The target is a ribosomal-protein-alanine N-acetyltransferase from Alphaproteobacteria.

Target sequence: MSFWWFWTQPPVVEEALDEDLPKIADIHSASFKHSWNTQELARMKAQDGTIFLVARRASPYGTRAPLGFLVLRMAADEAEVITVAVSPRQRGRGIGKKLMEAGLRRLYRERCKHLFLEVDAANETAVLLYRSLGFKEVGQRKGYYSASGGDGTALVMRIDLR

Starting binder sequence: MLKRVRASKSKLRLDPETLRVEPAEIEFEGRIIEVGPTKTPLEEGFYRVPARFADTGREVELLVSPLGFLLKVQPKN

Modelled complex:
């Protein structure tokens, strides 16, 4: 049935617009204890070297609201994943991977050499995703201060973009 | 020479094992911020770092990413 294939098309990833920020804030608050409101996101988006990407449905027949987002911060030849999240109802569909792949392509075009992230070692799903993308562990932060629900150990991971 | 490091990339040097922050000055929106020597955990990996504008001495707080990127400068009060 031709109508049903519209819902199976892969999402597209593109630059966030200012009108996306309220939905980005909603997704962030649903995903993290500490969240940023629309105003805080707008200020962050306005900073040099900050890249906001959103995933959207490919079909013109559905809502264009973000399904997920990625925030990167780049300075000189290095960048960091500041945050990435997918709407709870959209999880498990590869949207996070699509966002990260688009982020990597964007940083490659910007001539960035290294992308860093920090991830809770207990978050096995995210660690596996990052390893599948080519991230390698380059350090750990000890759990003297519990920043998460695990033992507090975070992995510092890097991918080289050449 | 002063024992300050200008963070031209808006990135602080955080000690990964302690609450220490390397003393530094950073440029933010055309002004110089003197970064304090300690950080306070906020949420899962983010930090709050006391600081001040060098020209006025006005106290501020920096929101800093796990790897040291400056995300936000906000008033102390």
């Amino acid at each position: 049935m031709s109508f049903w294939w519209f819902w199976t098309q892969p999402p597209v990833v593109e630059e966030a617009l200012d009108e996306d920020l309220p939905k980005i804030a909603d997704i962030h608050s649903a995903s993290f204890k500490h969240s940023w409101n629309t105003q805080e996101l707008a200020r962050m988006k306005a900073q040099d070297g900050t890249i906001f990407l959103v995933a959207r449905r490919a079909s013109p027949y559905g809502t264009r609201a973000p399904l997920g987002f990625l925030v990167l911060r780049m300075a000189a030849d290095e960048a960091e994943v500041i945050t990435v999240a997918v709407s709870p109802r959209q999880r498990g569909r590869g949207i996070g991977k699509k966002l990260m792949e688009a982020g990597l392509r964007r940083l490659y075009r910007e001539r960035c050499k290294h992308l860093f992230l920090e991830v809770d070692a207990a978050n096995e799903t995210a660690v596996l995703l990052y390893r599948s993308l080519g991230f390698k562990e380059v350090g750990q932060r000890k759990g003297y201060y519990s920043a998460s629900g695990g033992d507090g150990t975070a992995l510092v991971m890097r991918i080289d973009l050449r | 020479m002063l024992k300050r490091v200008r963070a031209s990339k808006s990135k602080l040097r955080l000690d990964p094992e302690t609450l220490r922050v390397e003393p530094a000055e950073i440029e933010f929106e055309g002004r110089i911020i003197e970064v304090g020597p300690t950080k306070t955990p906020l949420e899962e990996g983010f930090y709050r770092v006391p600081a001040r504008f060098a020209d006025t001495g006005r106290e501020v707080e920096l929101l800093v990413s796990p790897l040291g990127f400056l995300l936000k400068v906000q008033p102390k009060n």

Every structure and effect described here comes from prediction, and none has been measured.

The first candidate makes L71T, on a strand of the starting binder, whose position on the target is too uncertain to assign contacts. The mutation is predicted to be tolerated, with binding about the same. The threonine variant is no easier to place, and the starting design remains the reference.

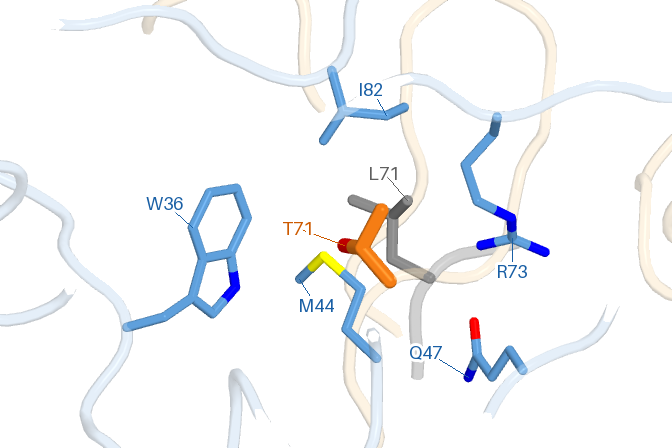
L71T near target W36, M44 and I82, with the old side chain in gray, the new one in orange and target residues in blue. These views use one predicted model apiece and draw its polar contacts as dashes; the text follows the consensus of the predictions, so the two can differ.

Next comes E44Q, at a binder loop residue that likewise has no reliable contacts. Computed binding goes up sharply, and this candidate becomes the reference. The binder now settles into place, with Q44 against target F32. Glutamine keeps glutamate's shape without its charge, which probably suits an aromatic neighbor better.

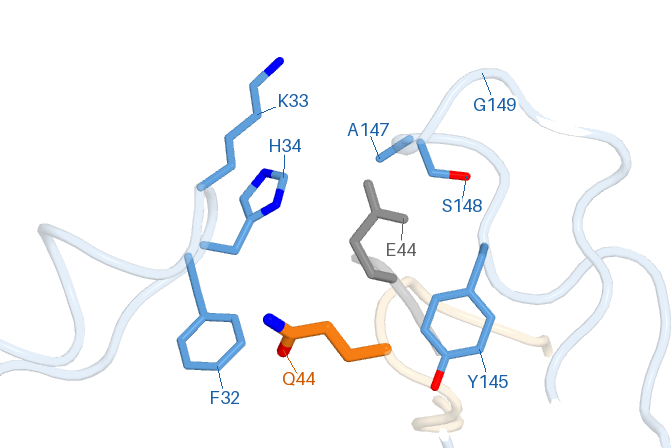
E44Q with target F32, K33, H34 and Y145.

S10N lengthens a binder loop serine that only grazes target R73. It is expected to hurt and is not kept. The asparagine merely brushes target Q47 and R73, while binder R4 loses a salt bridge to target E110 and binder E43 a hydrogen bond to target H34. These distant losses suggest a shift in the pose.

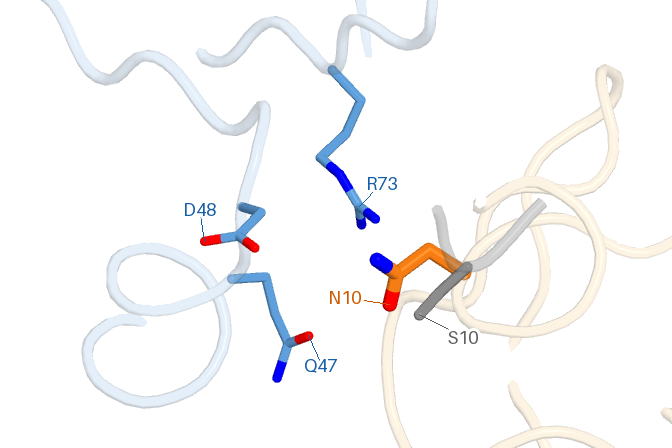
S10N beside target Q47, D48 and R73.

G45P replaces a strand glycine in light contact with target E118, Y144 and Y145. The prediction is that it is severely damaging, so G45 stays. The binder can no longer be placed reliably. Proline adds bulk and restricts the backbone, and either could be a problem here.

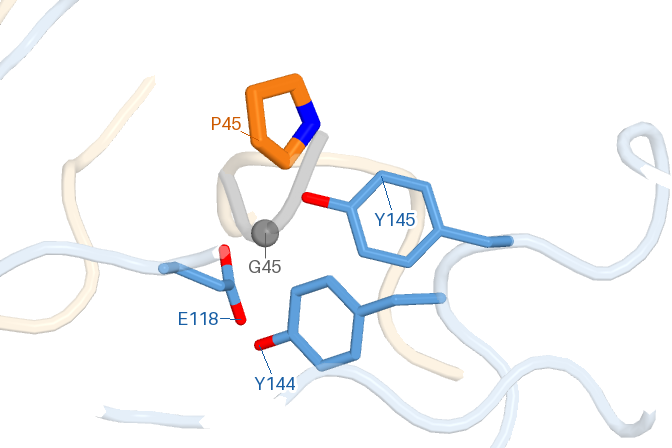
G45P near target E118, Y144 and Y145.

Binder E43 rests against target H34 and hydrogen-bonds to it. Changing it, in E43L, is predicted to impair binding greatly, and the reference stands. Leucine still touches H34 but cannot make the hydrogen bond, which may be the cost. Binder Q44 gains a bond to the H34 backbone, but binder R4 and V5 lose target contacts.

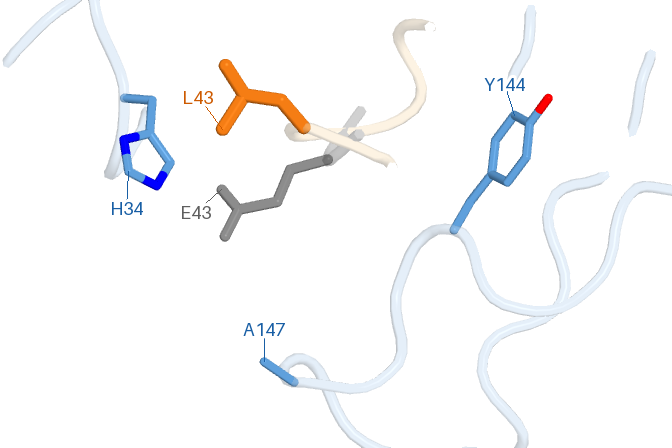
E43L with target H34, Y144 and A147.

G45E puts an acid in place of the glycine that skims target E118, Y144 and Y145. Computed binding falls steeply, and the mutation is dropped. Again the pose is uncertain. Repulsion from E118 could contribute, but since uncharged proline also does badly, the simpler inference is that this position needs glycine's small size or flexibility.

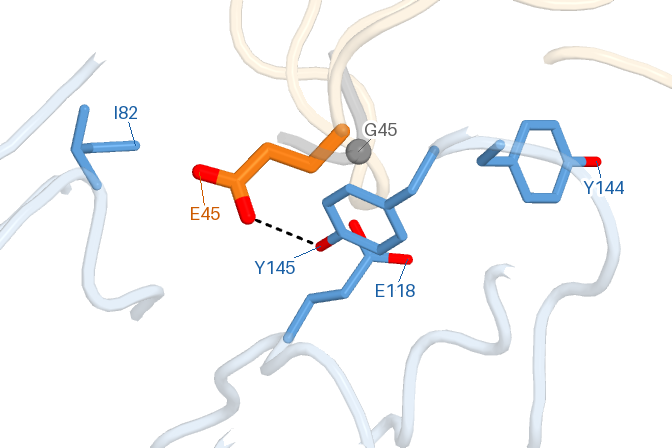
G45E among target I82, E118, Y144 and Y145.

Q44M exchanges the binder glutamine lying against target F32 for a hydrophobic side chain. This is expected to hurt a great deal, so Q44 is retained. Methionine leaves F32 and only grazes target Y145, although binder L2 gains contact with target R109. Removing the original charge is evidently not enough, and the position seems to prefer a neutral, polar group.

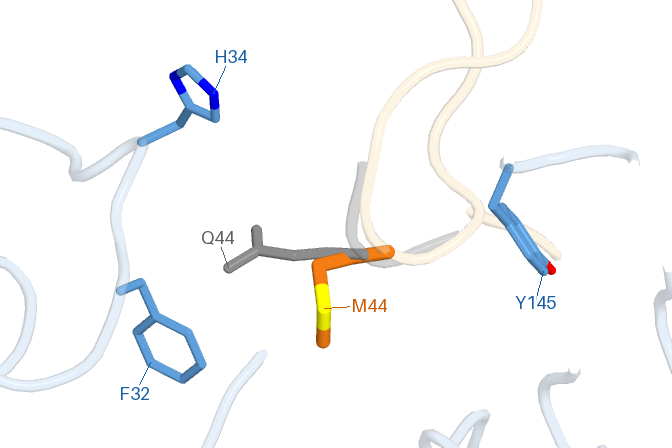
Q44M near target F32, H34 and Y145.

Binder S8 hydrogen-bonds to target R73 and pairs backbone to backbone with target M74. S8A, which removes its hydroxyl, is predicted to be very damaging and is discarded. No dependable pose remains, suggesting that the hydroxyl helps hold this loop against the target strand.

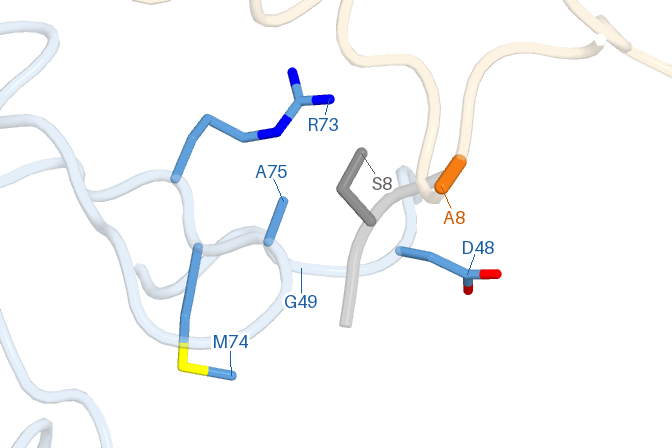
S8A, laid onto the earlier design's pose, with target D48, R73 and M74.

The next candidate is S10N/E17D/R58Q. Binder S10 lightly touches target R73, while E17 and R58 have no stable target partner. Computed binding goes far down, and the set is not kept. N10 still only brushes R73, the other two remain without partners, and binder R4 and V5 lose contacts. S10N alone is less harmful, so the other mutations probably add to the loss, though the contacts do not show how.

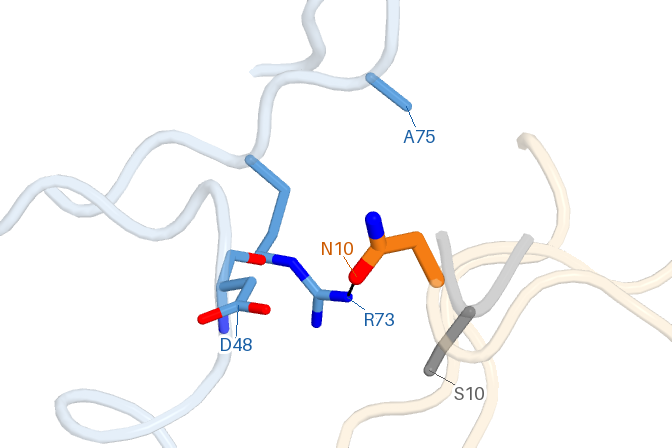
The S10N mutation of this candidate, with target D48, R73 and A75.

Y47E replaces a binder tyrosine that hydrogen-bonds to target R141 and Y144 and leans on Y144. The mutation is predicted to impair binding, so Y47 stays. Glutamate forms a salt bridge with R141 but gives up Y144, and binder R4 and V5 again lose contacts. The charge pair apparently cannot replace a ring that both packs and hydrogen-bonds.

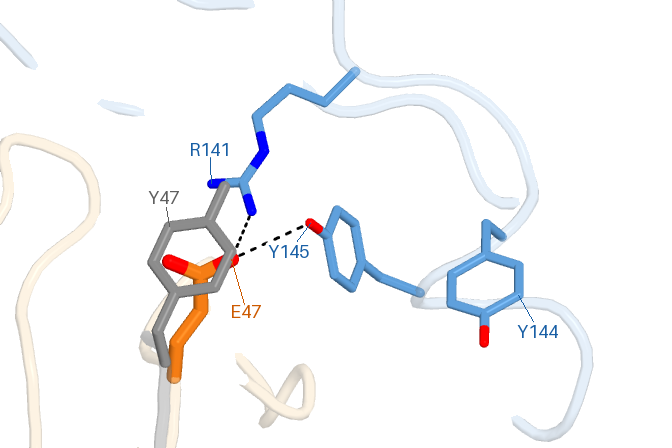
Y47E facing target R141, Y144 and Y145.

P41K/E43D/Y47P changes the binder proline lying on target Y144, the glutamate bonded to target H34 and the tyrosine bonded to target R141 and Y144. Together they are expected to hurt badly, and the reference is unchanged. The binder's placement becomes unreliable. Each mutation could disturb this patch, so none can be singled out.

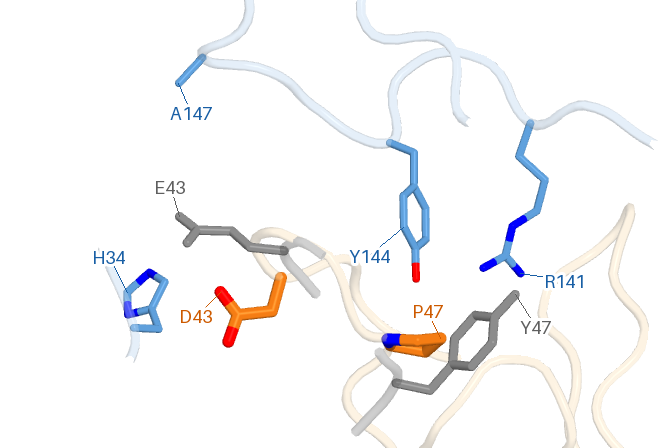
E43D and Y47P with target H34, R141 and Y144.

Binder A7 sits in a loop, just touching target D48, G49, M74, A75 and A76. With A7D, computed binding goes down, and alanine is retained. Aspartate finds no lasting partner, and binder R4 and V5 lose contacts. A larger, negative side chain may be unwelcome near D48.

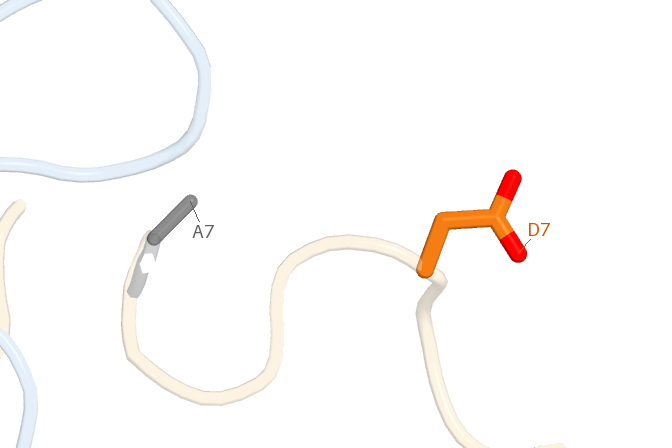
A7D, with the old binder laid onto the new pose and no target residue close enough to draw.

L67I alters a binder loop leucine that rests on target E80 and F116 and hydrogen-bonds to E80 through its backbone. It is predicted to be damaging and is set aside. Isoleucine keeps the same contacts, so they do not explain the result. Branching close to the backbone may suit this loop less well.

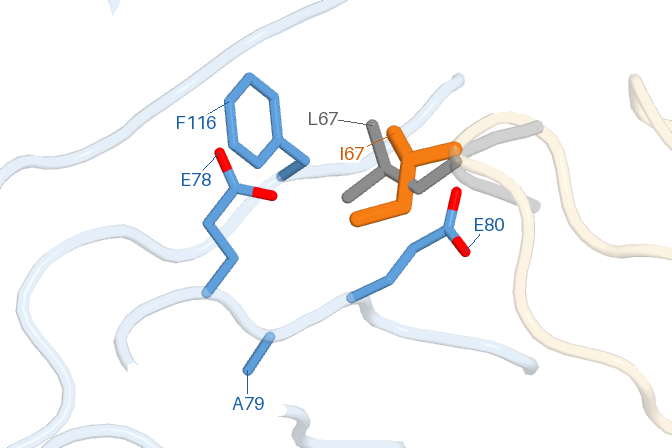
L67I beside target E78, E80 and F116.

In I26V/L42F/L67R, binder I26 has no regular target contact, L42 grazes target Y144, and L67 lies on target E80 and F116. The combination is predicted to improve binding and becomes the reference. V26 still has no partner, while F42 rests against target H34. R67 keeps leucine's contacts and adds a salt bridge to target E78, though binder P66 comes away from E80. Both the ring contact and a positive charge beside acidic residues are plausible gains, but their effects cannot be separated.

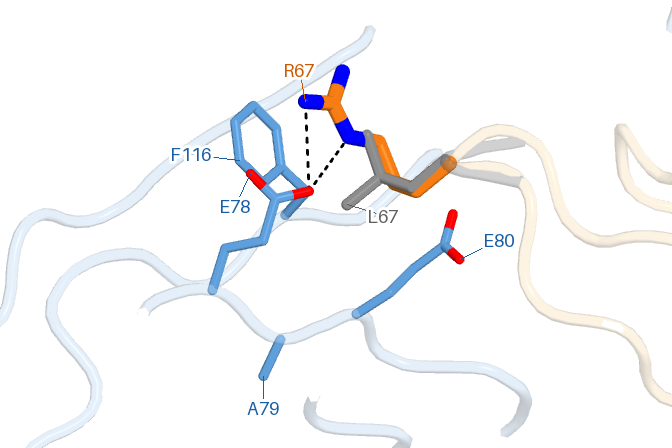
The L67R mutation of this candidate, with target E78, E80 and F116.

S10N is now made on this reference, where the serine still only skims target R73. Here it is predicted to be advantageous and is carried forward. N10 hydrogen-bonds to target Q47, and neighboring binder K9 gains packing and a salt bridge with target D48, plus a backbone hydrogen bond to R73. Since the same mutation lowers computed binding on the earlier reference, the intervening changes probably position the loop so that the amide can engage Q47.

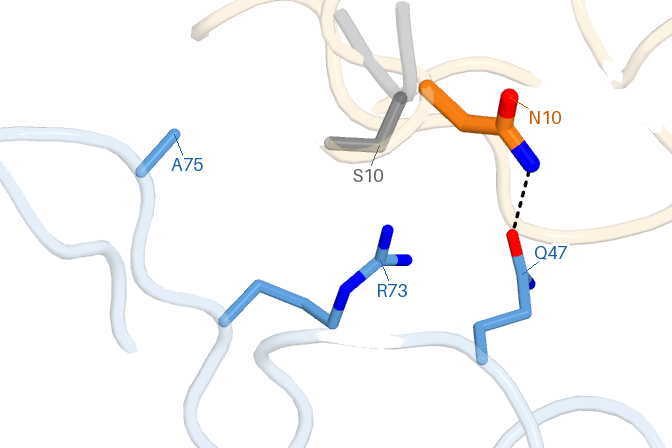
S10N with target Q47, R73 and A75.

N10E replaces the binder amide bonded to target Q47 with a longer, acidic side chain. Computed binding drops sharply, and N10 stays. Glutamate has no lasting contact, and binder K9 loses its packing on target D48 and A75 and its backbone bond to R73. Binder L71 gains a backbone bond to target Q47, which does not compensate. Repulsion from D48 may displace the loop.

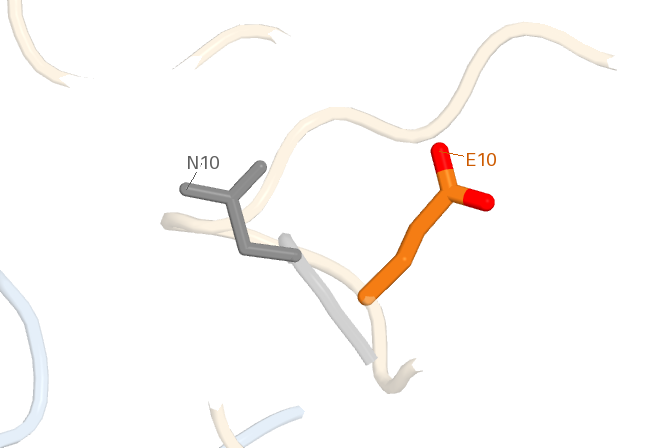
N10E, with the old binder laid onto the new pose and no target residue near enough to show.

The best design overall carries S10N/I26V/L42F/E44Q/L67R. It has a confidently modelled interface and is predicted to bind far better than the start.

Final binder sequence: MLKRVRASKNKLRLDPETLRVEPAEVEFEGRIIEVGPTKTPFEQGFYRVPARFADTGREVELLVSPRGFLLKVQPKN

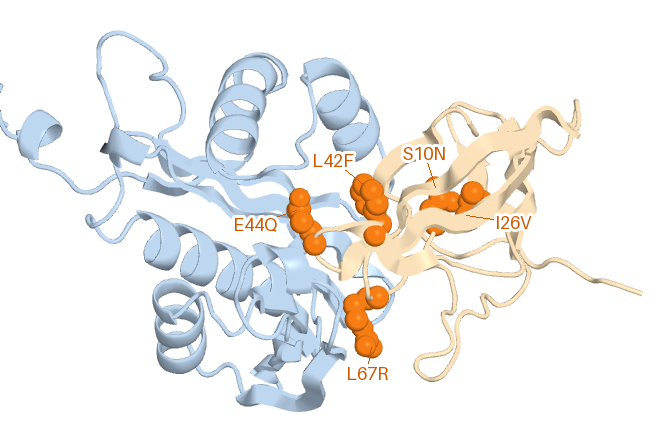
The final complex, with the target in pale blue, the binder in pale orange and side chains that differ from the start as orange spheres.

Along the target surface formed by F32, K33, H34, R141, Y144 and Y145, the predictions favor a neutral amide at binder position 44, glycine at 45, glutamate at 43 and tyrosine at 47. In the final model, E43 pairs with target K33, Y47 packs and hydrogen-bonds with target R141, and binder P41 and F42 lie on target Y144 and H34.

Facing the target's acidic D48, E78 and E40, the favored design places positive side chains: K9, K11 with R67, and K72, respectively. Of these, only R67 is tested, and only in combination. Binder positions 7 and 8 favor small residues, with a hydroxyl at 8, and asparagine at 10 helps when it can hydrogen-bond to target Q47. Hydrophobic contact comes from binder F46 and L71 on target W36, and from binder F69 on the target strand around M74.

The predictions argue against acids at binder positions 7, 10, 44, 45 and 47, leucine at 43, methionine at 44, proline at 45 and isoleucine at 67.